The target is the endospore appendages core domain-containing protein from Bacillales.

Target sequence: MCGSKGFNDACCPSGQIFQEQLCGNFNGGIDGQEQIVWQAPVGDYFEGTFEIFNSASSTADVTGTITPTGTVGPIPPGFSMSVSALNPTAFTITAPAGTSGKFCITLYKRVLA

Starting minibinder sequence: DHRIIKRIREIIEEFFRNNPQFEGQDIPIIISVFDENGRFLAKYEAYAMIIDGELFYTIERIQ

A model of the two together, with the target as the first chain:
């Protein structure tokens, strides 16, 4: 497609970038939890930023895992950490017992206009 | 533009299809649209809810 009929300003159909933002909560409860809080097919998103805030009342560190590559934390109680990753397909939070907090994900995809 | 709104609807539907853990919650999703050069075009807010296994949502341009 690109490069066959392009003339002046555009080689391919114009595209747009969609930024999606969503936040949620996590809670390790009494037994601990390992939870996939977001996932998508390969190729849907070219970049994402994953943030975890571990509540000051938590009793342990919290860790996030970005598939296929990336780690957020370990994050001590009362602190936050943010990591960006290329081509993410999932975000998993490992919350030990007695932990709680918030997460935010910001995701980027290319969309043809 | 109706094409942008159609794409946002498709993205929301795909998001909840891939993330069933959000069923039963009123989930706000902020969608910002940029051109290919990174210039801001528009911002939308979508609220979504699953009722009896059906996805309902509204989309409103807020910028």
């Amino acid at each position: 497609m690109c490069g066959s009929k392009g003339f002046n300003d555009a080689c391919c159909p114009s595209g747009q970038i969609f930024q999606e933002q969503l936040c949620g909560n996590f809670n390790g409860g009494i037994d601990g939890q390992e939870q996939i809080v977001w996932q998508a097919p390969v190729g849907d998103y070219f970049e994402g930023t994953f943030e975890i805030f571990n509540s000051a009342s938590s009793t342990a560190d919290v860790t996030g895992t970005i598939t296929p590559t990336g780690t957020v934390g370990p994050i001590p109680p009362g602190f936050s950490m943010s990591v960006s990753a290329l081509n993410p397909t999932a975000f998993t939070i490992t919350a030990p017992a007695g932990t709680s907090g918030k997460f935010c994900i910001t995701l980027y995809k290319r969309v043809l206009a | 533009d109706h094409r942008i709104i159609k794409r946002i609807r498709e993205i929301i539907e795909e998001f909840f299809r891939n993330n069933p853990q959000f069923e039963g919650q009123d989930i706000p999703i902020i969608i910002s649209v940029f051109d290919e050069n990174g210039r801001f075009l528009a911002k939308y807010e979508a609220y979504a809810m699953i009722i009896d296994g059906e996805l309902f949502y509204t989309i409103e341009r807020i910028q």

All structures and effects on binding described here come from a computational model and its scoring of the interface, not from measurement.

## Mutant 1: p.Ile29Asn/p.Ser32Gln

The double substitution p.Ile29Asn/p.Ser32Gln, in the binder's first strand, is far inferior to the starting design by the score. Binder Ile29 rests against target Leu22, whereas Asn29 only grazes that residue and its neighbours. Binder Gln32 keeps the backbone pairing with target Gln19 and adds a hydrogen bond to it. The loss of hydrophobic packing at position 29 is the likelier cause, although the two substitutions are not tested separately. The starting design remains the running best.

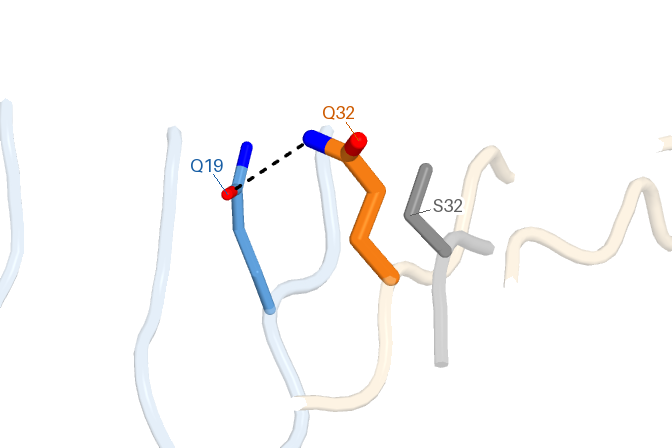
The p.Ser32Gln site beside target Gln19, with the old side chain in gray, the new one in orange and the target in blue. Throughout, dashed lines are the polar contacts of just the one model drawn; the text follows the consensus of the predictions, so the two can differ.

## Mutant 2: p.Phe15Tyr

In the binder's helix, p.Phe15Tyr gives a mutant that is inferior by the score. Phe15 lies against target Leu22 and Trp38, while Tyr15 finds no lasting partner. The two side chains differ by a single hydroxyl, which suggests that this site cannot readily accommodate a polar extension at the tip of a six-membered ring.

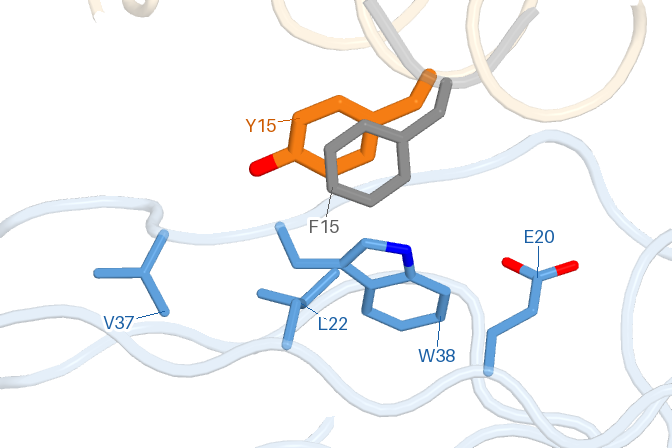
The p.Phe15Tyr site with target Glu20, Leu22, Val37 and Trp38.

## Mutant 3: p.Ile27Phe/p.Ser32Thr

The pair p.Ile27Phe/p.Ser32Thr, both in the first strand, is superior by the score and becomes the running best. Binder Phe27 meets target Leu22, as isoleucine does. Binder Thr32 retains its packing and backbone pairing with target Gln19 and forms a further hydrogen bond to it. Threonine's branched side chain generally favors a strand conformation and may steady the pairing, but neither substitution can be credited alone.

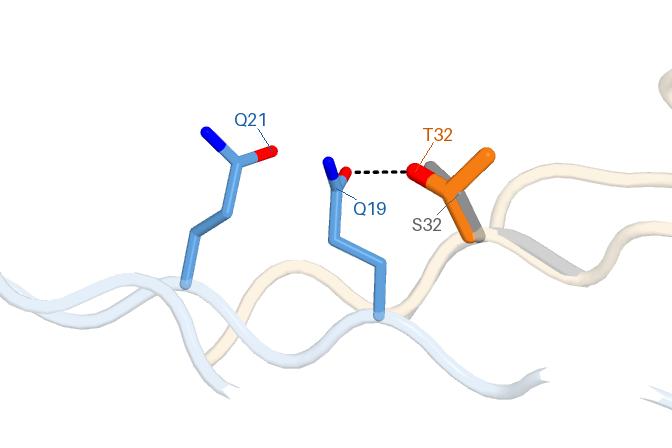
The p.Ser32Thr site with target Gln19 and Gln21.

## Mutant 4: p.Glu36Asn

By the score, p.Glu36Asn is level with the running best, and it is not retained. This binder loop position hydrogen-bonds to target Gly15 through the backbone, so the bond survives the exchange. Asn36 adds packing against Gly15, and binder Phe22 reaches target Phe103. Meanwhile, binder Glu14 loses its salt bridge to target Lys109, and binder Phe27 leaves target Leu22. These gains and losses may roughly cancel.

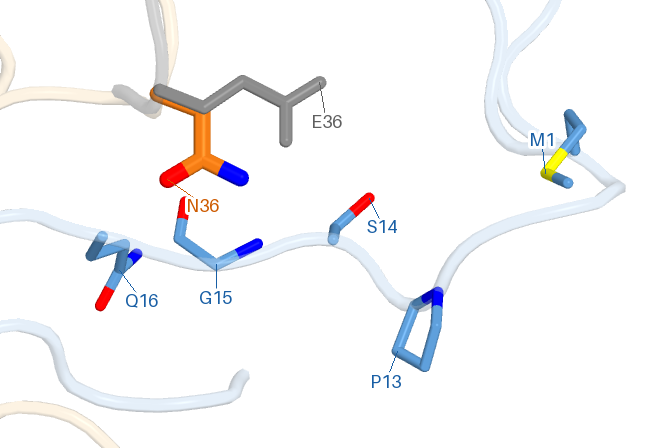
The p.Glu36Asn site with target Pro13, Ser14, Gly15 and Gln16.

## Mutant 5: p.Asn19Met

The substitution p.Asn19Met, in the loop after the helix, proves far inferior by the score. Binder Asn19 leans on target Trp38 and hydrogen-bonds to the backbone of target Gln39. Met19 holds no consistent contact, and the binder adopts a different pose. Methionine lacks the amide that makes this bond, so the asparagine probably helps to fix the binder's position.

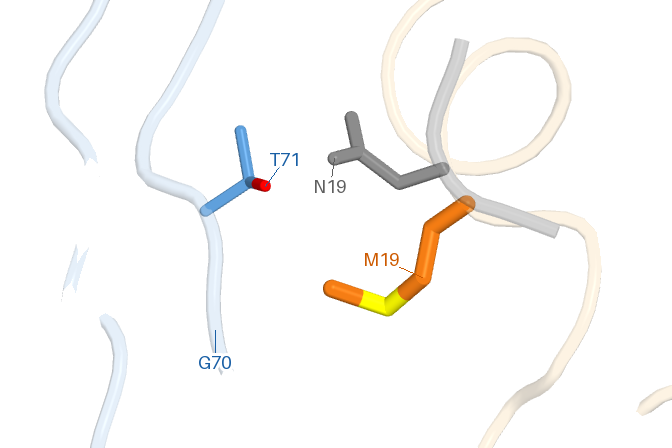
The p.Asn19Met site near target Gly70 and Thr71, with the earlier binder overlaid on the mutant's pose.

## Mutant 6: p.Asn19Ile/p.Ile31Gln

With p.Asn19Ile/p.Ile31Gln, the design is far inferior to the running best by the score. Binder Ile19 touches target Val37 in place of Trp38 and Gln39. In the strand, Gln31 still meets target Phe18 and also reaches Glu20, but sets a polar amide beside the aromatic ring. The binder shifts, and its Arg7, Glu14 and Asn18 lose their polar links to target Leu112, Lys109 and Gln39, respectively. This fits an anchoring role for Asn19, though Gln31 may share the responsibility.

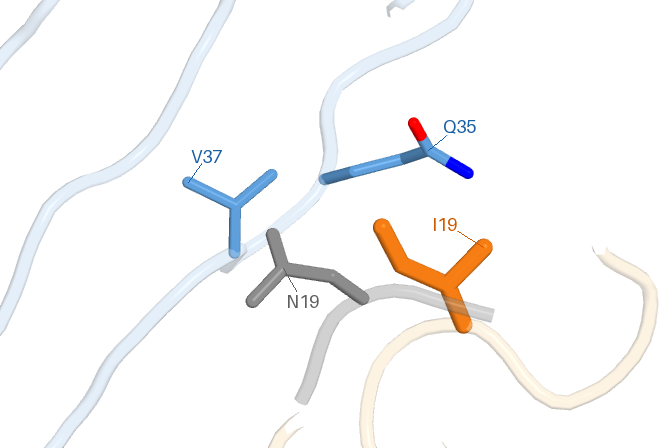
The p.Asn19Ile site near target Gln35 and Val37, with the earlier binder overlaid on the mutant's pose.

## Mutant 7: p.Phe15His

The helix substitution p.Phe15His is superior by the score and is carried forward. Binder position 15 trades its packing against target Leu22 and Trp38 for hydrogen bonds to target Glu20 and Tyr45. The compact imidazole appears to place its nitrogens within reach of these partners, which tyrosine's more distant hydroxyl does not engage. A site occupied by a hydrophobic residue can thus hold unused polar partners that demand a particular geometry.

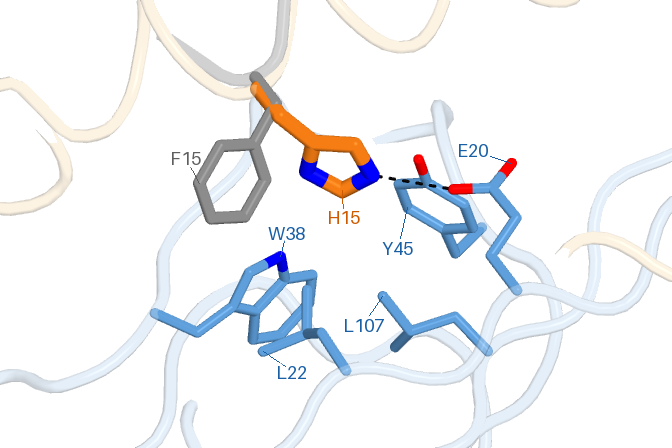
The p.Phe15His site among target Glu20, Leu22, Trp38, Tyr45 and Leu107.

## Mutant 8: p.His15Leu

At the same position, p.His15Leu is far inferior by the score. Leucine restores contact with target Leu22 but cannot hydrogen-bond to target Glu20 or Tyr45. The losses extend along the helix: binder Arg7 parts from target Val111, and binder Ile11 and Glu14 from target Lys109. The histidine's directional bonds may therefore help to seat the whole helix.

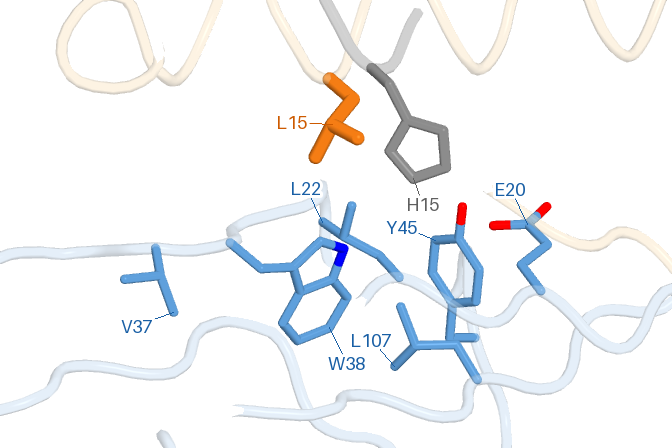
The p.His15Leu site among target Glu20, Leu22, Trp38 and Tyr45.

## Mutant 9: p.Ile31Phe

The score is essentially unchanged by p.Ile31Phe, and the running best keeps its isoleucine. Binder Ile31 contacts target Phe18, whereas the larger Phe31 lies against target Glu20. Binder Ile11 loses its own contact with Glu20, and the salt bridge from binder Glu14 to target Lys109 disappears. The added bulk seems to redistribute the packing without improving it.

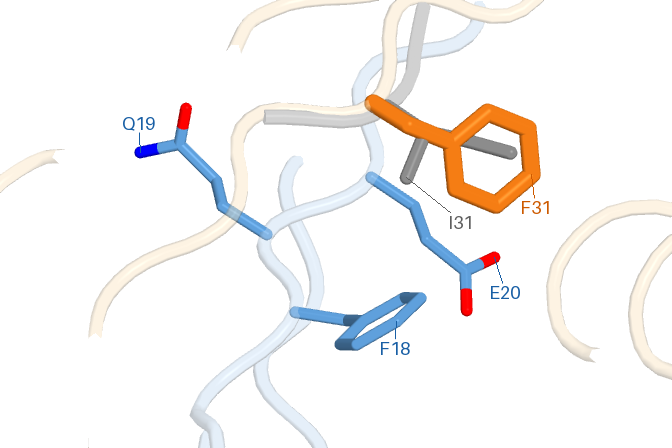
The p.Ile31Phe site opposite target Phe18, Gln19 and Glu20.

## Mutant 10: p.Val33Tyr

Further along the strand, p.Val33Tyr yields a mutant far inferior by the score. Binder Val33 nestles against target Gln16 and Phe18, while Tyr33 meets target Phe79 in a shifted pose. Binder Thr32 loses its packing against target Gln19, and binder Gln21 and Glu36 lose their hydrogen bonds to target Val37 and Gly15. Tyrosine is probably too large for the space that valine fills.

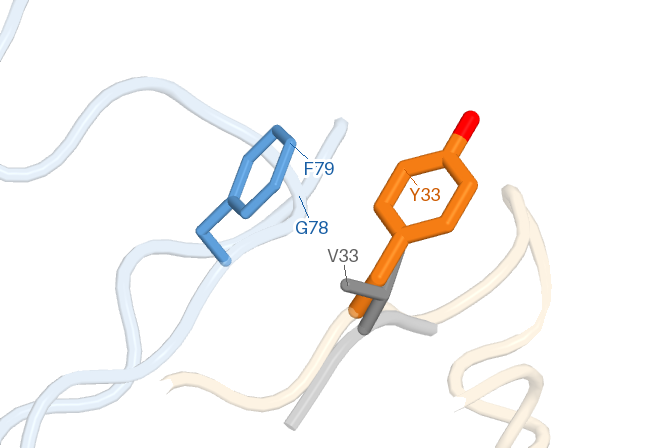
The p.Val33Tyr site near target Gly78 and Phe79, with the earlier binder overlaid on the mutant's pose.

## Mutant 11: p.Glu14Asp

Shortening an acidic helix residue through p.Glu14Asp is superior by the score and gives a new running best. Binder Glu14 forms a salt bridge with target Lys109 but also lies near the like charge of target Asp44. Asp14 loses the bridge and remains near Asp44. Elsewhere, binder Ile29 gains contact with target Glu20, and binder Gln21 loses its hydrogen bond to target Val37. These contacts do not clearly explain the improvement, but they show that the salt bridge is dispensable in the model.

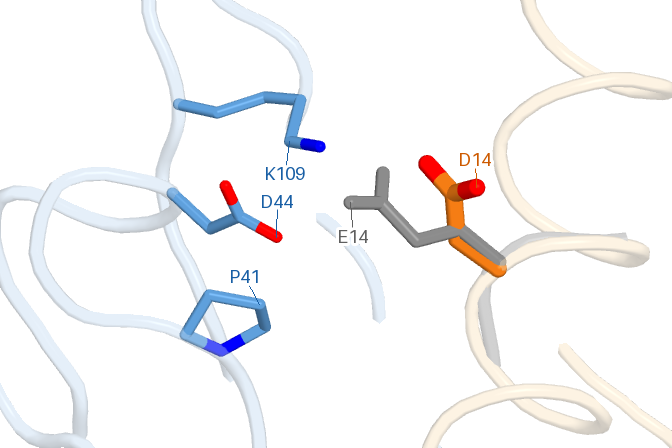
The p.Glu14Asp site with target Pro41, Asp44 and Lys109.

## Mutant 12: p.Ile11Arg/p.Leu41His

The combination p.Ile11Arg/p.Leu41His is far inferior by the score. In the helix, binder Ile11 sits against target Phe18, Glu20 and Lys109. Arg11 instead forms a salt bridge with target Glu20 and a hydrogen bond to target Tyr45, while binder His15 loses its bonds to both. In the second strand, His41 scarcely reaches target Gln16, the packing partner of Leu41. Arginine appears to compete with the histidine while giving up hydrophobic contact, although its effect cannot be separated from that of His41.

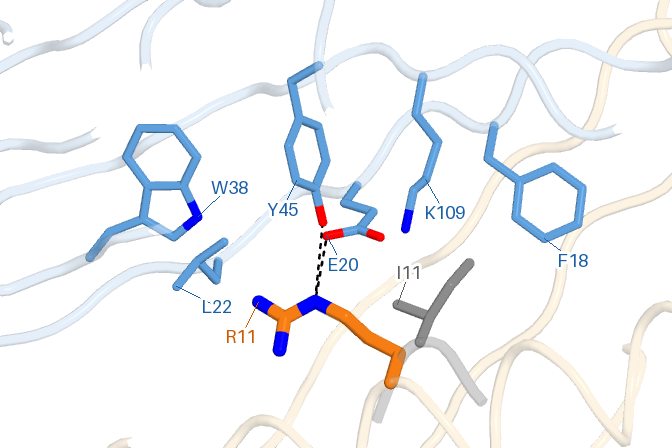
The p.Ile11Arg site among target Phe18, Glu20, Tyr45 and Lys109.

## Mutant 13: p.Ile31Val

The p.Ile31Val mutant is on a par with the running best by the score and is not adopted. Although one carbon smaller, binder Val31 still reaches target Phe18, and binder Arg3 gains a hydrogen bond to the backbone of target Ala113. Taken with the phenylalanine mutant, this suggests that position 31 accepts hydrophobic side chains of several sizes.

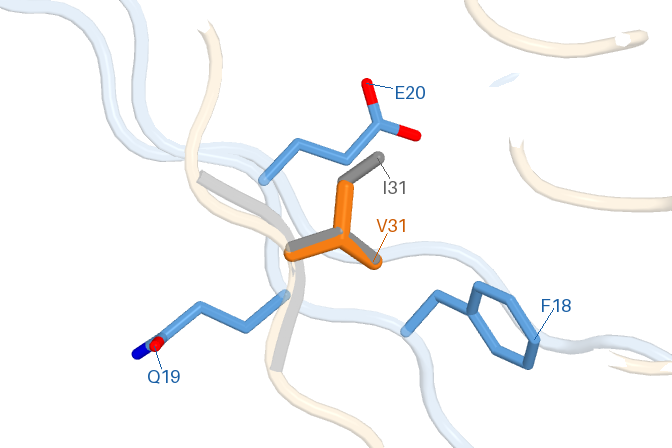
The p.Ile31Val site opposite target Phe18, Gln19 and Glu20.

## Mutant 14: p.Val33Ile

Adding one carbon through p.Val33Ile makes the design far inferior by the score. The model cannot place this mutant reliably, so there are no new contacts to compare with those of binder Val33 at target Gln16 and Phe18. Both larger residues tried here fare badly, which points to a tight steric limit, in contrast to the latitude at position 31.

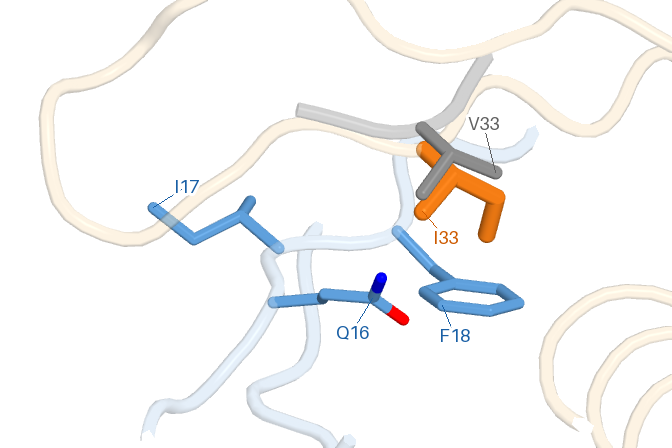
The p.Val33Ile site by target Gln16, Ile17 and Phe18, with the mutant overlaid on the earlier design's pose.

## Mutant 15: p.Asn18Tyr

At the end of the helix, p.Asn18Tyr makes no appreciable difference to the score and is not kept. Binder Tyr18 preserves the backbone hydrogen bond to target Gln39 and the contact with target Pro41, though not that with Ala40. A bond made by the main chain needs no particular side chain, which may explain why this asparagine is more readily replaced than binder Asn19.

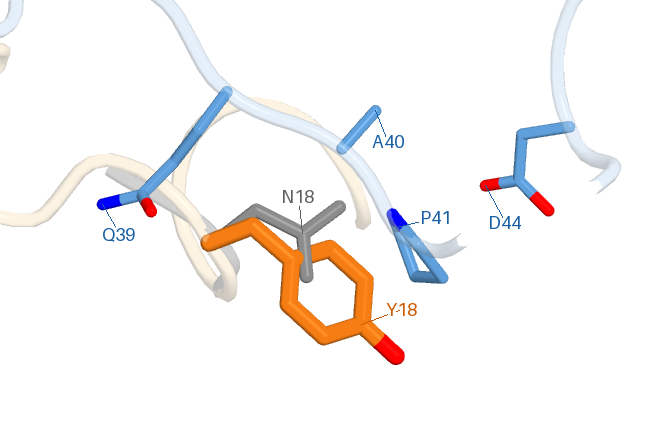
The p.Asn18Tyr site with target Gln39, Ala40, Pro41 and Asp44.

## Mutant 16: p.Glu36Lys

The charge reversal p.Glu36Lys is inferior by the score. Binder Lys36 keeps the backbone bond to target Gly15 but loses glutamate's contact with target Ser14, and binder Ile29 separates from target Glu20. Since neutral asparagine is tolerated in an earlier design, the cost may arise from lysine's length or positive charge more than from removal of the acid.

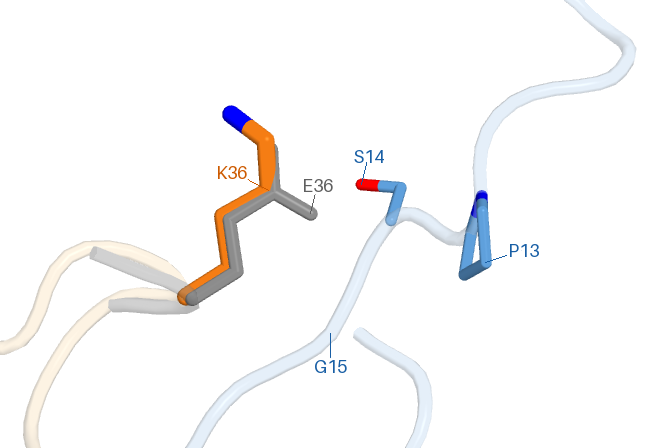
The p.Glu36Lys site with target Pro13, Ser14 and Gly15.

## Mutant 17: p.Arg7Lys

With p.Arg7Lys, the score stays about where it is, and the running best stands. Either residue at this binder helix position lies against target Phe18 and Val111. Both carry a positive charge on a long aliphatic stem, and that stem plausibly supplies the packing, with little need for arginine's guanidinium group.

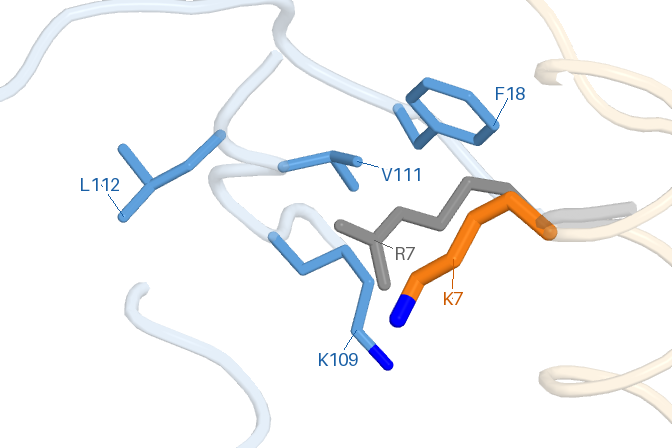
The p.Arg7Lys site with target Phe18, Lys109, Val111 and Leu112.

## Mutant 18: p.Phe34Pro

The strand substitution p.Phe34Pro is far inferior by the score. Binder Phe34 pairs its backbone with target Ile17 and rests against target Gln19, whereas the proline mutant has no dependable predicted placement. Proline lacks a backbone amide hydrogen and fits poorly in a regular strand, so it probably disrupts the pairing as well as removing the aromatic contact.

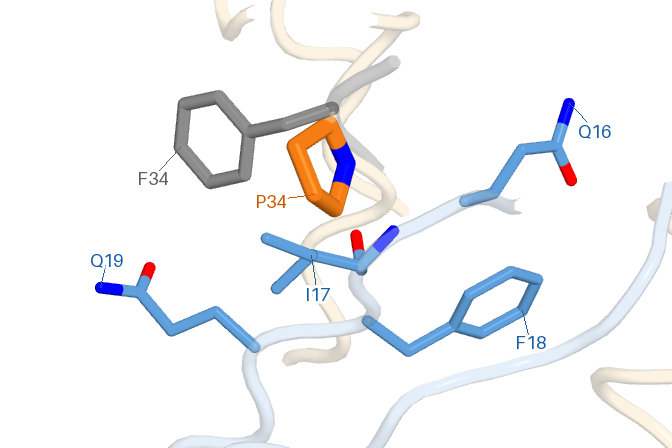
The p.Phe34Pro site by target Gln16 to Gln19, with the mutant overlaid on the earlier design's pose.

## The best design and what the target favors

The best design overall carries p.Glu14Asp/p.Phe15His/p.Ile27Phe/p.Ser32Thr. It is far superior to the starting design by the score, and its interface is predicted with confidence.

Final sequence: DHRIIKRIREIIEDHFRNNPQFEGQDFPIIITVFDENGRFLAKYEAYAMIIDGELFYTIERIQ

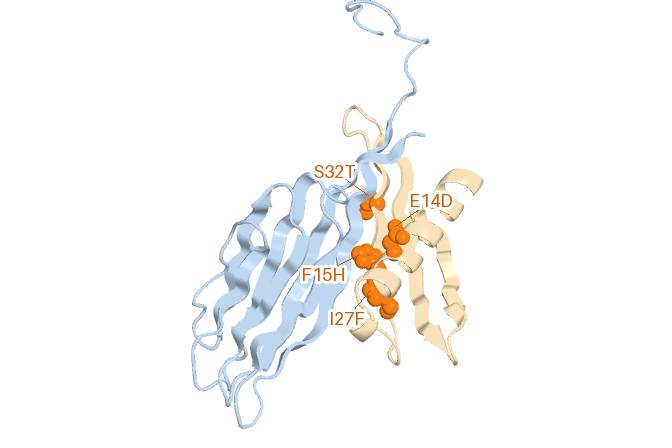
The whole final complex, with the target in pale blue, the binder in pale orange and the side chains that differ from the start as orange spheres.

The predictions favor a binder that pairs its backbone with the target's strand and adjoining loop: binder residues 30, 32, 34 and 36 bond to target Gln21, Gln19, Ile17 and Gly15. Beside this pairing, binder Ile4, Arg7, Ile11, Ile31 and Val33 gather around target Phe18, while binder Ile29 covers target Leu22 and binder Leu41 meets target Gln16. Binder position 33 favors the small valine, position 31 accepts several hydrophobic residues, and position 7 takes either arginine or lysine.

The preferred polar side chains on the binder are His15, for target Glu20 and Tyr45, and Asn19, for the backbone of target Gln39. Aspartate is favored over glutamate at position 14, for reasons that remain unclear. Binder Thr32 and Phe27 are supported only as a pair, and Phe27 has no steady target contact in the final model.

The predictions argue against proline in the binder's pairing strand, extra bulk at position 33, hydrophobic replacements for Asn19, tyrosine or leucine at position 15, and lysine at position 36. On the less direct evidence of double mutants, they also disfavor polar residues at binder positions 11, 29, 31 and 41, even where a new salt bridge forms.